Biochemist: The target is a TlpA family protein disulfide reductase from Pseudomonadota: MRLLSALFVLLALSMTSPVRAQEQPQESYRAINGLTLTVGQPVHDFAGPANLGSFRGKPLVINFYSAYCPPCIREIPKLNALKQLNPDLQVLSVTPDSPSDAAAYAKERHLAWPIAAPGQDYVFETLGVKVFPVFAILDEQGNLVSATYANQLGGEDGDATLAGITRWIESSLSVKIH

The starting design is a 72-residue minibinder: MLTEEEKKEFEELKEKLKKYFEENGVEIEFYGNNAVYIRDPRSPYNGQFLRLYSEEEMLKFLRELAEYYLEK

This is the structural model for those sequences.
Amino acid sequence: MRLLSALFVLLALSMTSPVRAQEQPQESYRAINGLTLTVGQPVHDFAGPANLGSFRGKPLVINFYSAYCPPCIREIPKLNALKQLNPDLQVLSVTPDSPSDAAAYAKERHLAWPIAAPGQDYVFETLGVKVFPVFAILDEQGNLVSATYANQLGGEDGDATLAGITRWIESSLSVKIH
Amino acid sequence: MLTEEEKKEFEELKEKLKKYFEENGVEIEFYGNNAVYIRDPRSPYNGQFLRLYSEEEMLKFLRELAEYYLEK
Repeated sequence: MRLLSALFVLLALSMTSPVRAQEQPQESYRAINGLTLTVGQPVHDFAGPANLGSFRGKPLVINFYSAYCPPCIREIPKLNALKQLNPDLQVLSVTPDSPSDAAAYAKERHLAWPIAAPGQDYVFETLGVKVFPVFAILDEQGNLVSATYANQLGGEDGDATLAGITRWIESSLSVKIH
Repeated sequence: MLTEEEKKEFEELKEKLKKYFEENGVEIEFYGNNAVYIRDPRSPYNGQFLRLYSEEEMLKFLRELAEYYLEK
């Protein structure tokens, strides 16, 4: 029961606060699925030739997905369109799934982004990503610029939209893209 | 590993949540015992797919969902 401190401030305003679009996960949800990613800090890397370190020198847009995730699957056309419209944009999908399941997913669902499958422990524990889909952007040095749940980038159905993803990238990197 | 009591609670919570979501026109879908999808425009869980290591972690989450949806 953690309501008392927020209630004191809200009583002074006579209006309910508008819903905050970019709030971190709610208190109870955070107890299970808190992101360990911190804006301004390096994101811990994984081993392998196609690790995050291999992308240094340019910003990197990451999409975290899991197989069977309905909004992840519905996102694929939007991810593909984003890359097609912005061929120089550096992108990566990251999954807790096995490498073989990731390859099957890309083939069956037609995901055109490159995929890293670094293992469940990296995704779930090192990064704290257990809710999908999630987007993150790293700068040229691998420091986190922004991370957000996909439901913050879209419409009322909770699915990110191409426009929402595009605006979030533009805002995060202070650039214009297509 | 869940105890027999915990397995019973697990199934009861899933059934209560499924009933609540059906009655309120929102979506919950369970994938085995360690993943769940929720679509509810009125909550922060909207459009989110949760994947956990174990039944034990899922039971903890089901208790939190029940507190959020069924007790308030």

Where do they meet?

Structural biologist: The binder's third strand pairs with the target backbone at Lys130 and Phe132. Around it lie the target's Ser66 to Pro71 stretch and helices bearing Tyr29, Ile32 and Phe124. All structures and effects on binding here are computed, not measured.

Biochemist: Binder Arg39, on the second strand, sits near a like charge, target Arg74. Will Arg39Ala let the binder engage the target more strongly?

Structural biologist: No, less strongly, by prediction. Alanine makes no lasting target contact. Removing a repulsion ought to help, so the contacts don't explain this. The starting design remains the running best.

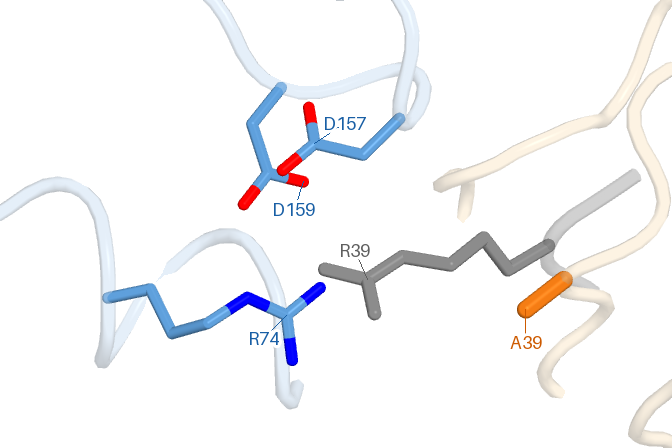
Arg39Ala, with the old side chain gray, the new one orange, and target Arg74, Asp157 and Asp159 blue. Here and below, any dashes link polar atoms that lie close in one sampled model; the description keeps to bonds found in a majority of the models.

Biochemist: Binder Phe49, on the third strand, rests against target Ser66, Tyr68, Cys69, Pro70 and Phe132. Tell me if Phe49Leu compromises binding.

Structural biologist: Yes, predicted binding is compromised. Leucine keeps the backbone hydrogen bond to target Phe132 but packs only against Cys69. It probably cannot cover this patch as a broad aromatic ring does. Phenylalanine stays.

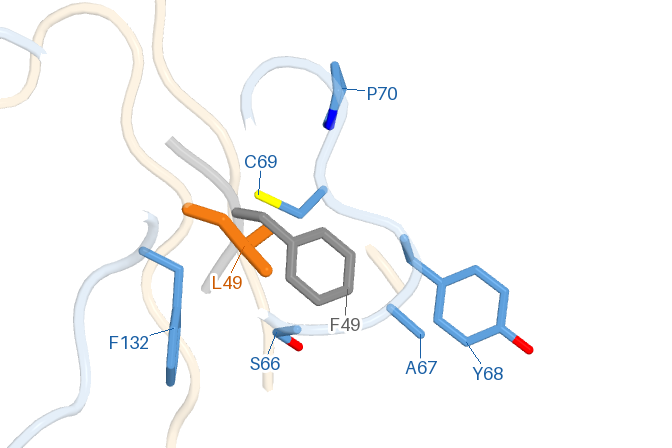
Phe49Leu beside target Ser66, Tyr68, Cys69, Pro70 and Phe132.

Biochemist: Tyr53, in a binder loop, touches target Gln120, Phe124 and Glu125 and hydrogen-bonds to Asp121. Does Tyr53Lys leave binding unchanged?

Structural biologist: No, modelled binding goes up, making this the running best. Lysine lies against target Phe124 and Glu125, forming a salt bridge with the latter. Elsewhere, binder Pro44 meets target Arg30, and binder Arg51 loses its hydrogen bond to target Gln120. A positive charge suits this acidic patch, though shedding the bulky ring may matter more.

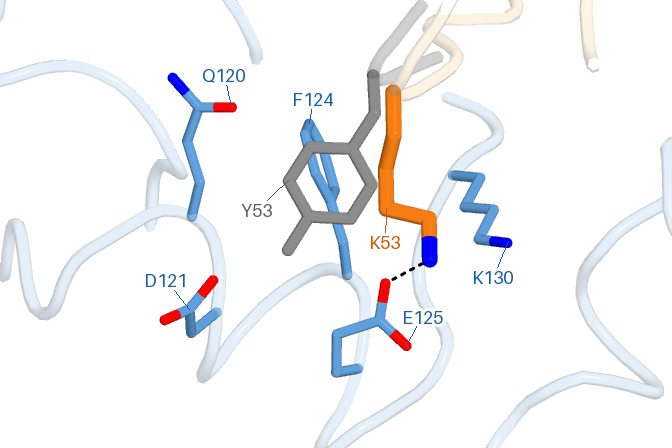
Tyr53Lys with target Gln120, Asp121, Phe124 and Glu125.

Biochemist: Binder Gln48, on the third strand, contacts target Val131 and Asn151. Should Gln48Leu be considered a gain-of-binding variant?

Structural biologist: No, it is predicted to be neutral. Leucine keeps those contacts and adds target Tyr29, while binder Pro44 leaves target Arg30. Either side chain seems able to supply the packing, and glutamine stays.

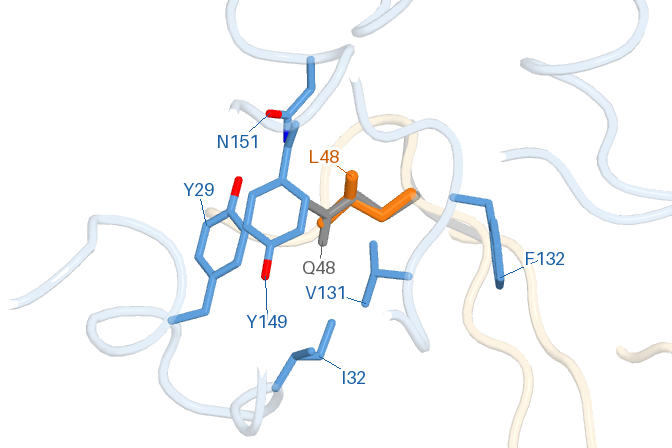
Gln48Leu among target Tyr29, Val131 and Asn151.

Biochemist: On the same strand, binder Leu50 leans on target Lys130. What's the effect of Leu50Phe on binding?

Structural biologist: Positive, as computed. Phenylalanine settles against target Val131 instead, and binder Pro44 loses touch with target Arg30. The larger ring may fit that hydrophobic surface better. It joins Lys53 in the running best.

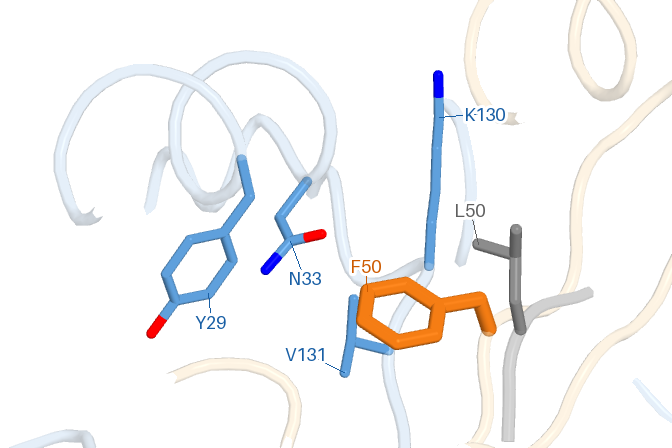
Leu50Phe near target Tyr29, Asn33, Lys130 and Val131.

Biochemist: Binder loop residue Asn46 hydrogen-bonds to target Asn151 and the Glu156 backbone, and binder Phe50 touches target Val131. Next along the strand, binder Arg51 bonds to target Ser66 and the Lys130 backbone, forms a salt bridge with Asp97, and contacts Phe124 and Phe132. Consider Asn46Asp/Phe50Trp/Arg51His. Does it raise, lower, or preserve binding?

Structural biologist: It lowers predicted binding, so none is kept. Aspartate loses the bond to target Glu156, tryptophan adds target Asn33, and histidine loses the salt bridge. Binder Gln48 also leaves target Asn151, while binder Arg39 and Leu52 gain contacts with target Asp157 and Lys130, respectively. Lost polar contacts or tryptophan's bulk could be responsible, but no single replacement can be blamed.

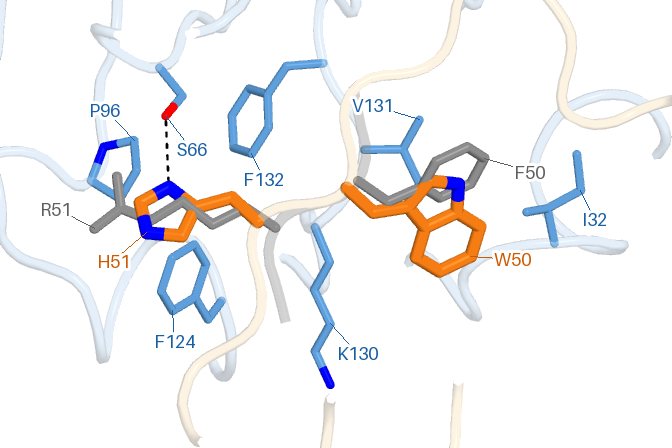
Arg51His and Phe50Trp with target Ser66, Phe124, Val131 and Phe132.

Biochemist: Binder loop residue Tyr45 rests on target Tyr29. On the binder's third strand, Gly47 only grazes the target around Pro71 and Gly158, and Leu52 has no consistent partner. Will Tyr45Phe/Gly47Asn/Leu52Arg let the binder engage more strongly?

Structural biologist: Yes, more strongly in the prediction, and all three enter the running best. Phenylalanine touches target Tyr29 and Ile32. Asparagine fits against target Pro71 and Gly158, hydrogen-bonding to Arg74, Asp159 and the Gly158 backbone. Arginine lies along target Lys130 and bonds to its backbone. Binder Asn46 loses its bond to target Glu156. The new hydrogen bonds plausibly outweigh that loss, though the credit belongs to the set.

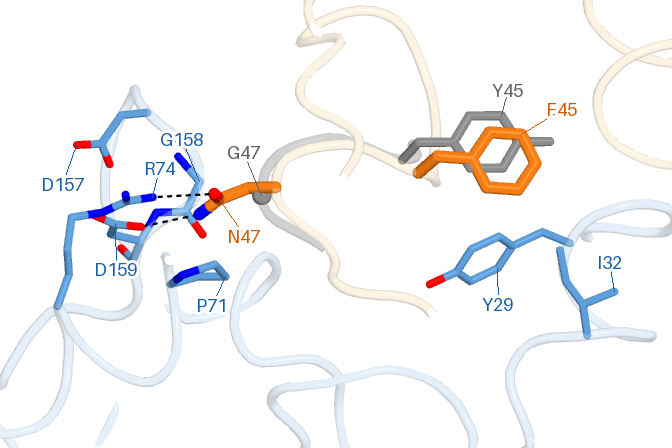
Gly47Asn and Tyr45Phe with target Tyr29, Ile32, Pro71, Arg74, Gly158 and Asp159.

Biochemist: Glu57, on the binder's second helix, now sits near another negative charge, target Glu125. Tell me if Glu57Pro compromises binding.

Structural biologist: No, modelled binding is intact. Proline has no stable contact with the target, suggesting that this position and its repulsion matter little. Glutamate stays.

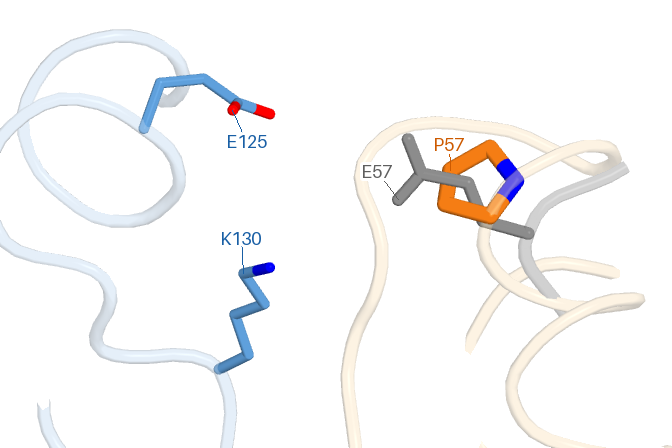
Glu57Pro near target Glu125 and Lys130.

Biochemist: Binder Lys53 now forms its salt bridge with target Asp121 and still touches Phe124. Does Lys53Ile leave binding unchanged?

Structural biologist: Yes, essentially unchanged by prediction. Isoleucine keeps target Phe124 without the salt bridge, and binder Phe45 loses target Tyr29. The charge therefore looks dispensable, and the earlier gain may have come from removing tyrosine. Lysine stays.

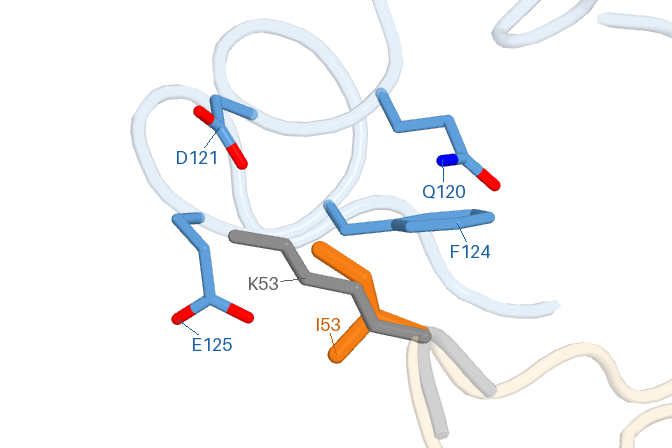
Lys53Ile beside target Asp121, Phe124 and Glu125.

Biochemist: Binder Arg39 is still close to target Arg74. Should Arg39Lys be considered a gain-of-binding variant?

Structural biologist: No, the computed effect is neutral, so arginine stays. Lysine sits by the same like charge, binder Phe50 gains target Asn33, and binder Lys53 loses its salt bridge. Since alanine fares worse, length or positive charge may be useful here, for reasons the contacts don't reveal.

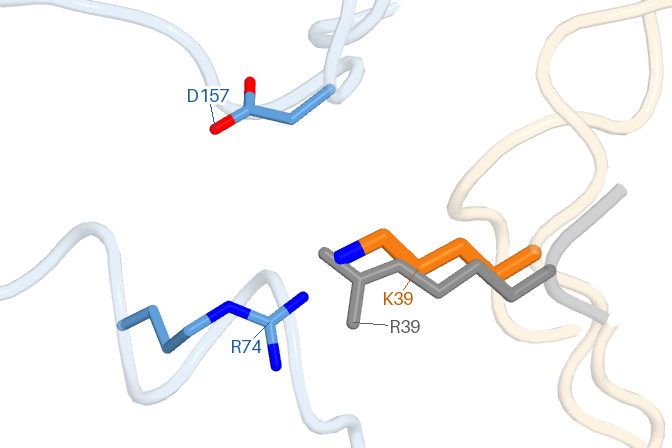
Arg39Lys with target Arg74 and Asp157.

Biochemist: Binder Arg51 retains its hydrogen bond to target Ser66 and its salt bridge with Asp97. What's the effect of Arg51Val?

Structural biologist: Neutral, as predicted. Both interactions disappear, as does binder Lys53's salt bridge. Valine still touches target Phe124 and Phe132 and pairs with the Lys130 backbone, which is probably this position's main job. Arginine is retained.

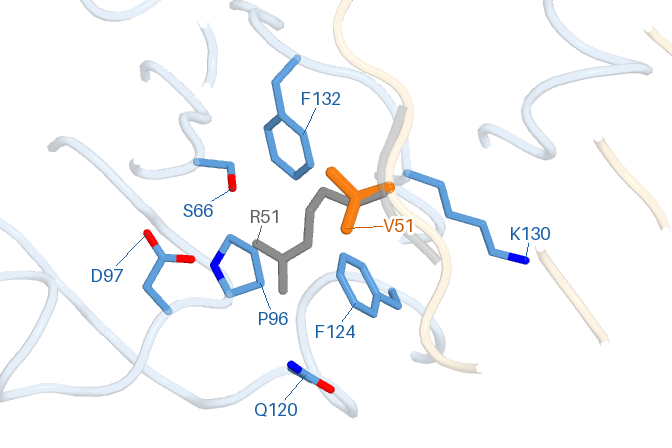
Arg51Val among target Ser66, Asp97, Phe124, Lys130 and Phe132.

Biochemist: Consider Phe49Tyr, at the binder ring covering target Ser66, Tyr68, Cys69, Pro70 and Phe132. Does it raise, lower, or preserve binding?

Structural biologist: It preserves modelled binding. Tyrosine keeps all those contacts and the backbone bond. The ring appears to be what counts, with the hydroxyl adding nothing evident. Phenylalanine stays.

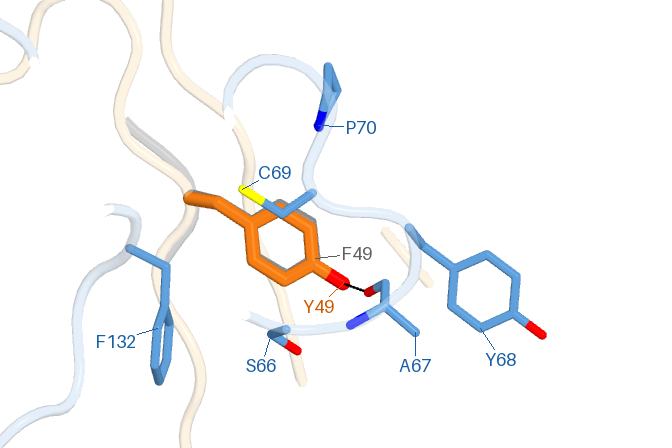
Phe49Tyr against target Ser66, Tyr68, Cys69, Pro70 and Phe132.

Biochemist: Glu64, on the binder's second helix, just brushes target Ile32. Will Glu64Ser let the binder engage more strongly?

Structural biologist: No, it is expected to engage about as strongly. Serine does settle against target Ile32, but so small a side chain probably buries little surface. The running best is unchanged.

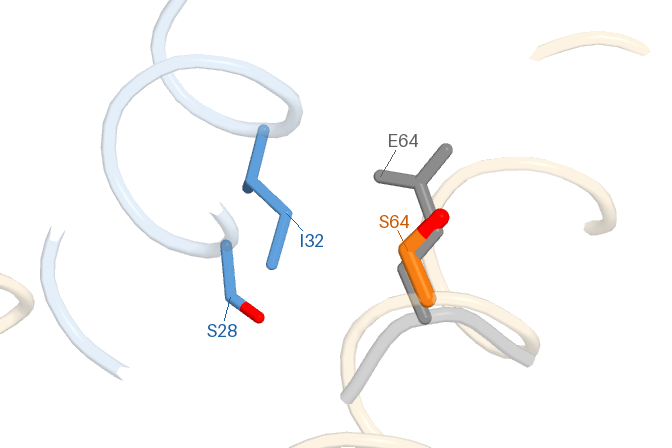
Glu64Ser near target Ser28 and Ile32.

Biochemist: Back at binder Phe49, with its ring spread over the patch around target Cys69, tell me if Phe49Glu compromises binding.

Structural biologist: Yes, computed binding is compromised. Glutamate keeps the backbone bond, touches target Cys69 and hydrogen-bonds to Ser66, but the broad packing is gone. Binder Tyr37 also loses its bond to target Arg74, while binder Phe50 gains target Asn33. As with leucine, the missing ring is the likely cause, perhaps compounded by burying a charge. The variant is dropped.

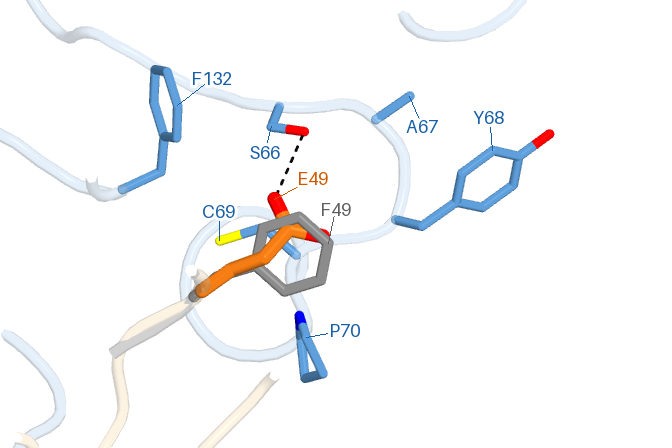
Phe49Glu with target Ser66, Tyr68, Cys69, Pro70 and Phe132.

Biochemist: Binder Arg52 lies along target Lys130 and hydrogen-bonds to its backbone. Does Arg52Trp leave binding unchanged?

Structural biologist: No, predicted binding goes down. Tryptophan still touches target Lys130 but loses the hydrogen bond, and a salt bridge from binder Glu57 to that lysine apparently fails to compensate. Arginine's flexible reach to the backbone seems valuable, so it stays.

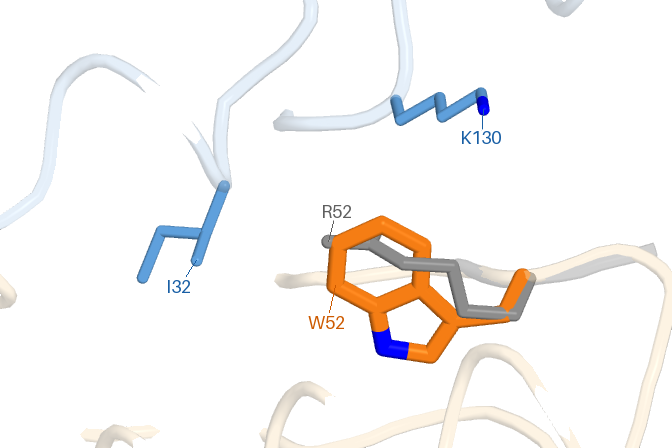
Arg52Trp beside target Ile32 and Lys130.

Biochemist: Binder Arg51 has polar links to target Ser66 and Asp97 and rests on Phe124 and Phe132. Should Arg51Tyr be considered a gain-of-binding variant?

Structural biologist: No, it is neutral in the prediction and isn't kept. Tyrosine contacts target Ser66, Pro96, Phe124 and Phe132, hydrogen-bonds to Gln120 and preserves the Lys130 backbone pairing. As with valine, packing and pairing seem sufficient without the salt bridge.

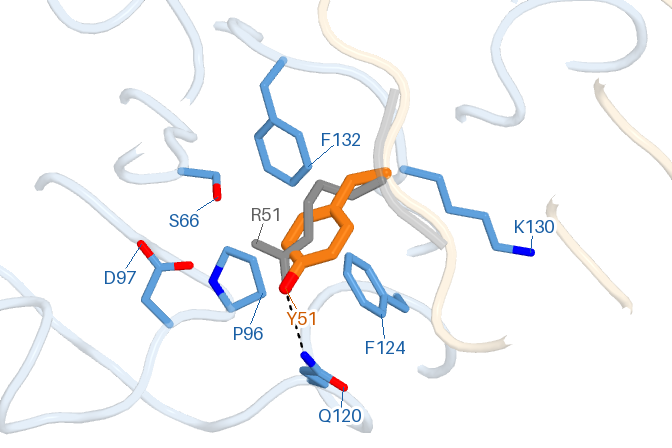
Arg51Tyr among target Ser66, Pro96, Gln120, Phe124 and Phe132.

Biochemist: Which design is best overall?

Structural biologist: The one carrying Tyr45Phe/Gly47Asn/Leu50Phe/Leu52Arg/Tyr53Lys. Its predicted binding is far better than the starting design's, and its interface is modelled with confidence.

Its sequence is: MLTEEEKKEFEELKEKLKKYFEENGVEIEFYGNNAVYIRDPRSPFNNQFFRRKSEEEMLKFLRELAEYYLEK

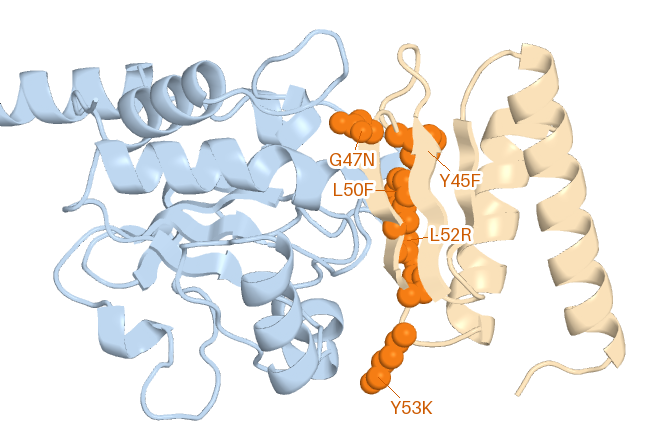
The whole final complex, with the target pale blue, the binder pale orange and the side chains that differ from the start as orange spheres.

Biochemist: So what does this target want from a binder?

Structural biologist: The predictions favor a strand whose positions 49 and 51 pair with the backbone of target Phe132 and Lys130. On that binder strand, they favor phenylalanine or tyrosine at 49, phenylalanine at 50 against target Val131, and arginine at 52 reaching the target backbone. Binder Phe45 and Asn47 are favored alongside Arg52, though their separate contributions are unknown. Binder position 39 does well with arginine or lysine, and 53 with lysine or isoleucine against target Phe124.

Binder positions 48, 51, 57 and 64 tolerate the single replacements tried, and individual salt bridges seem to matter little. The predictions argue against leucine or glutamate at 49, alanine at 39, tryptophan at 52, tyrosine at 53, and the combination Asn46Asp/Phe50Trp/Arg51His.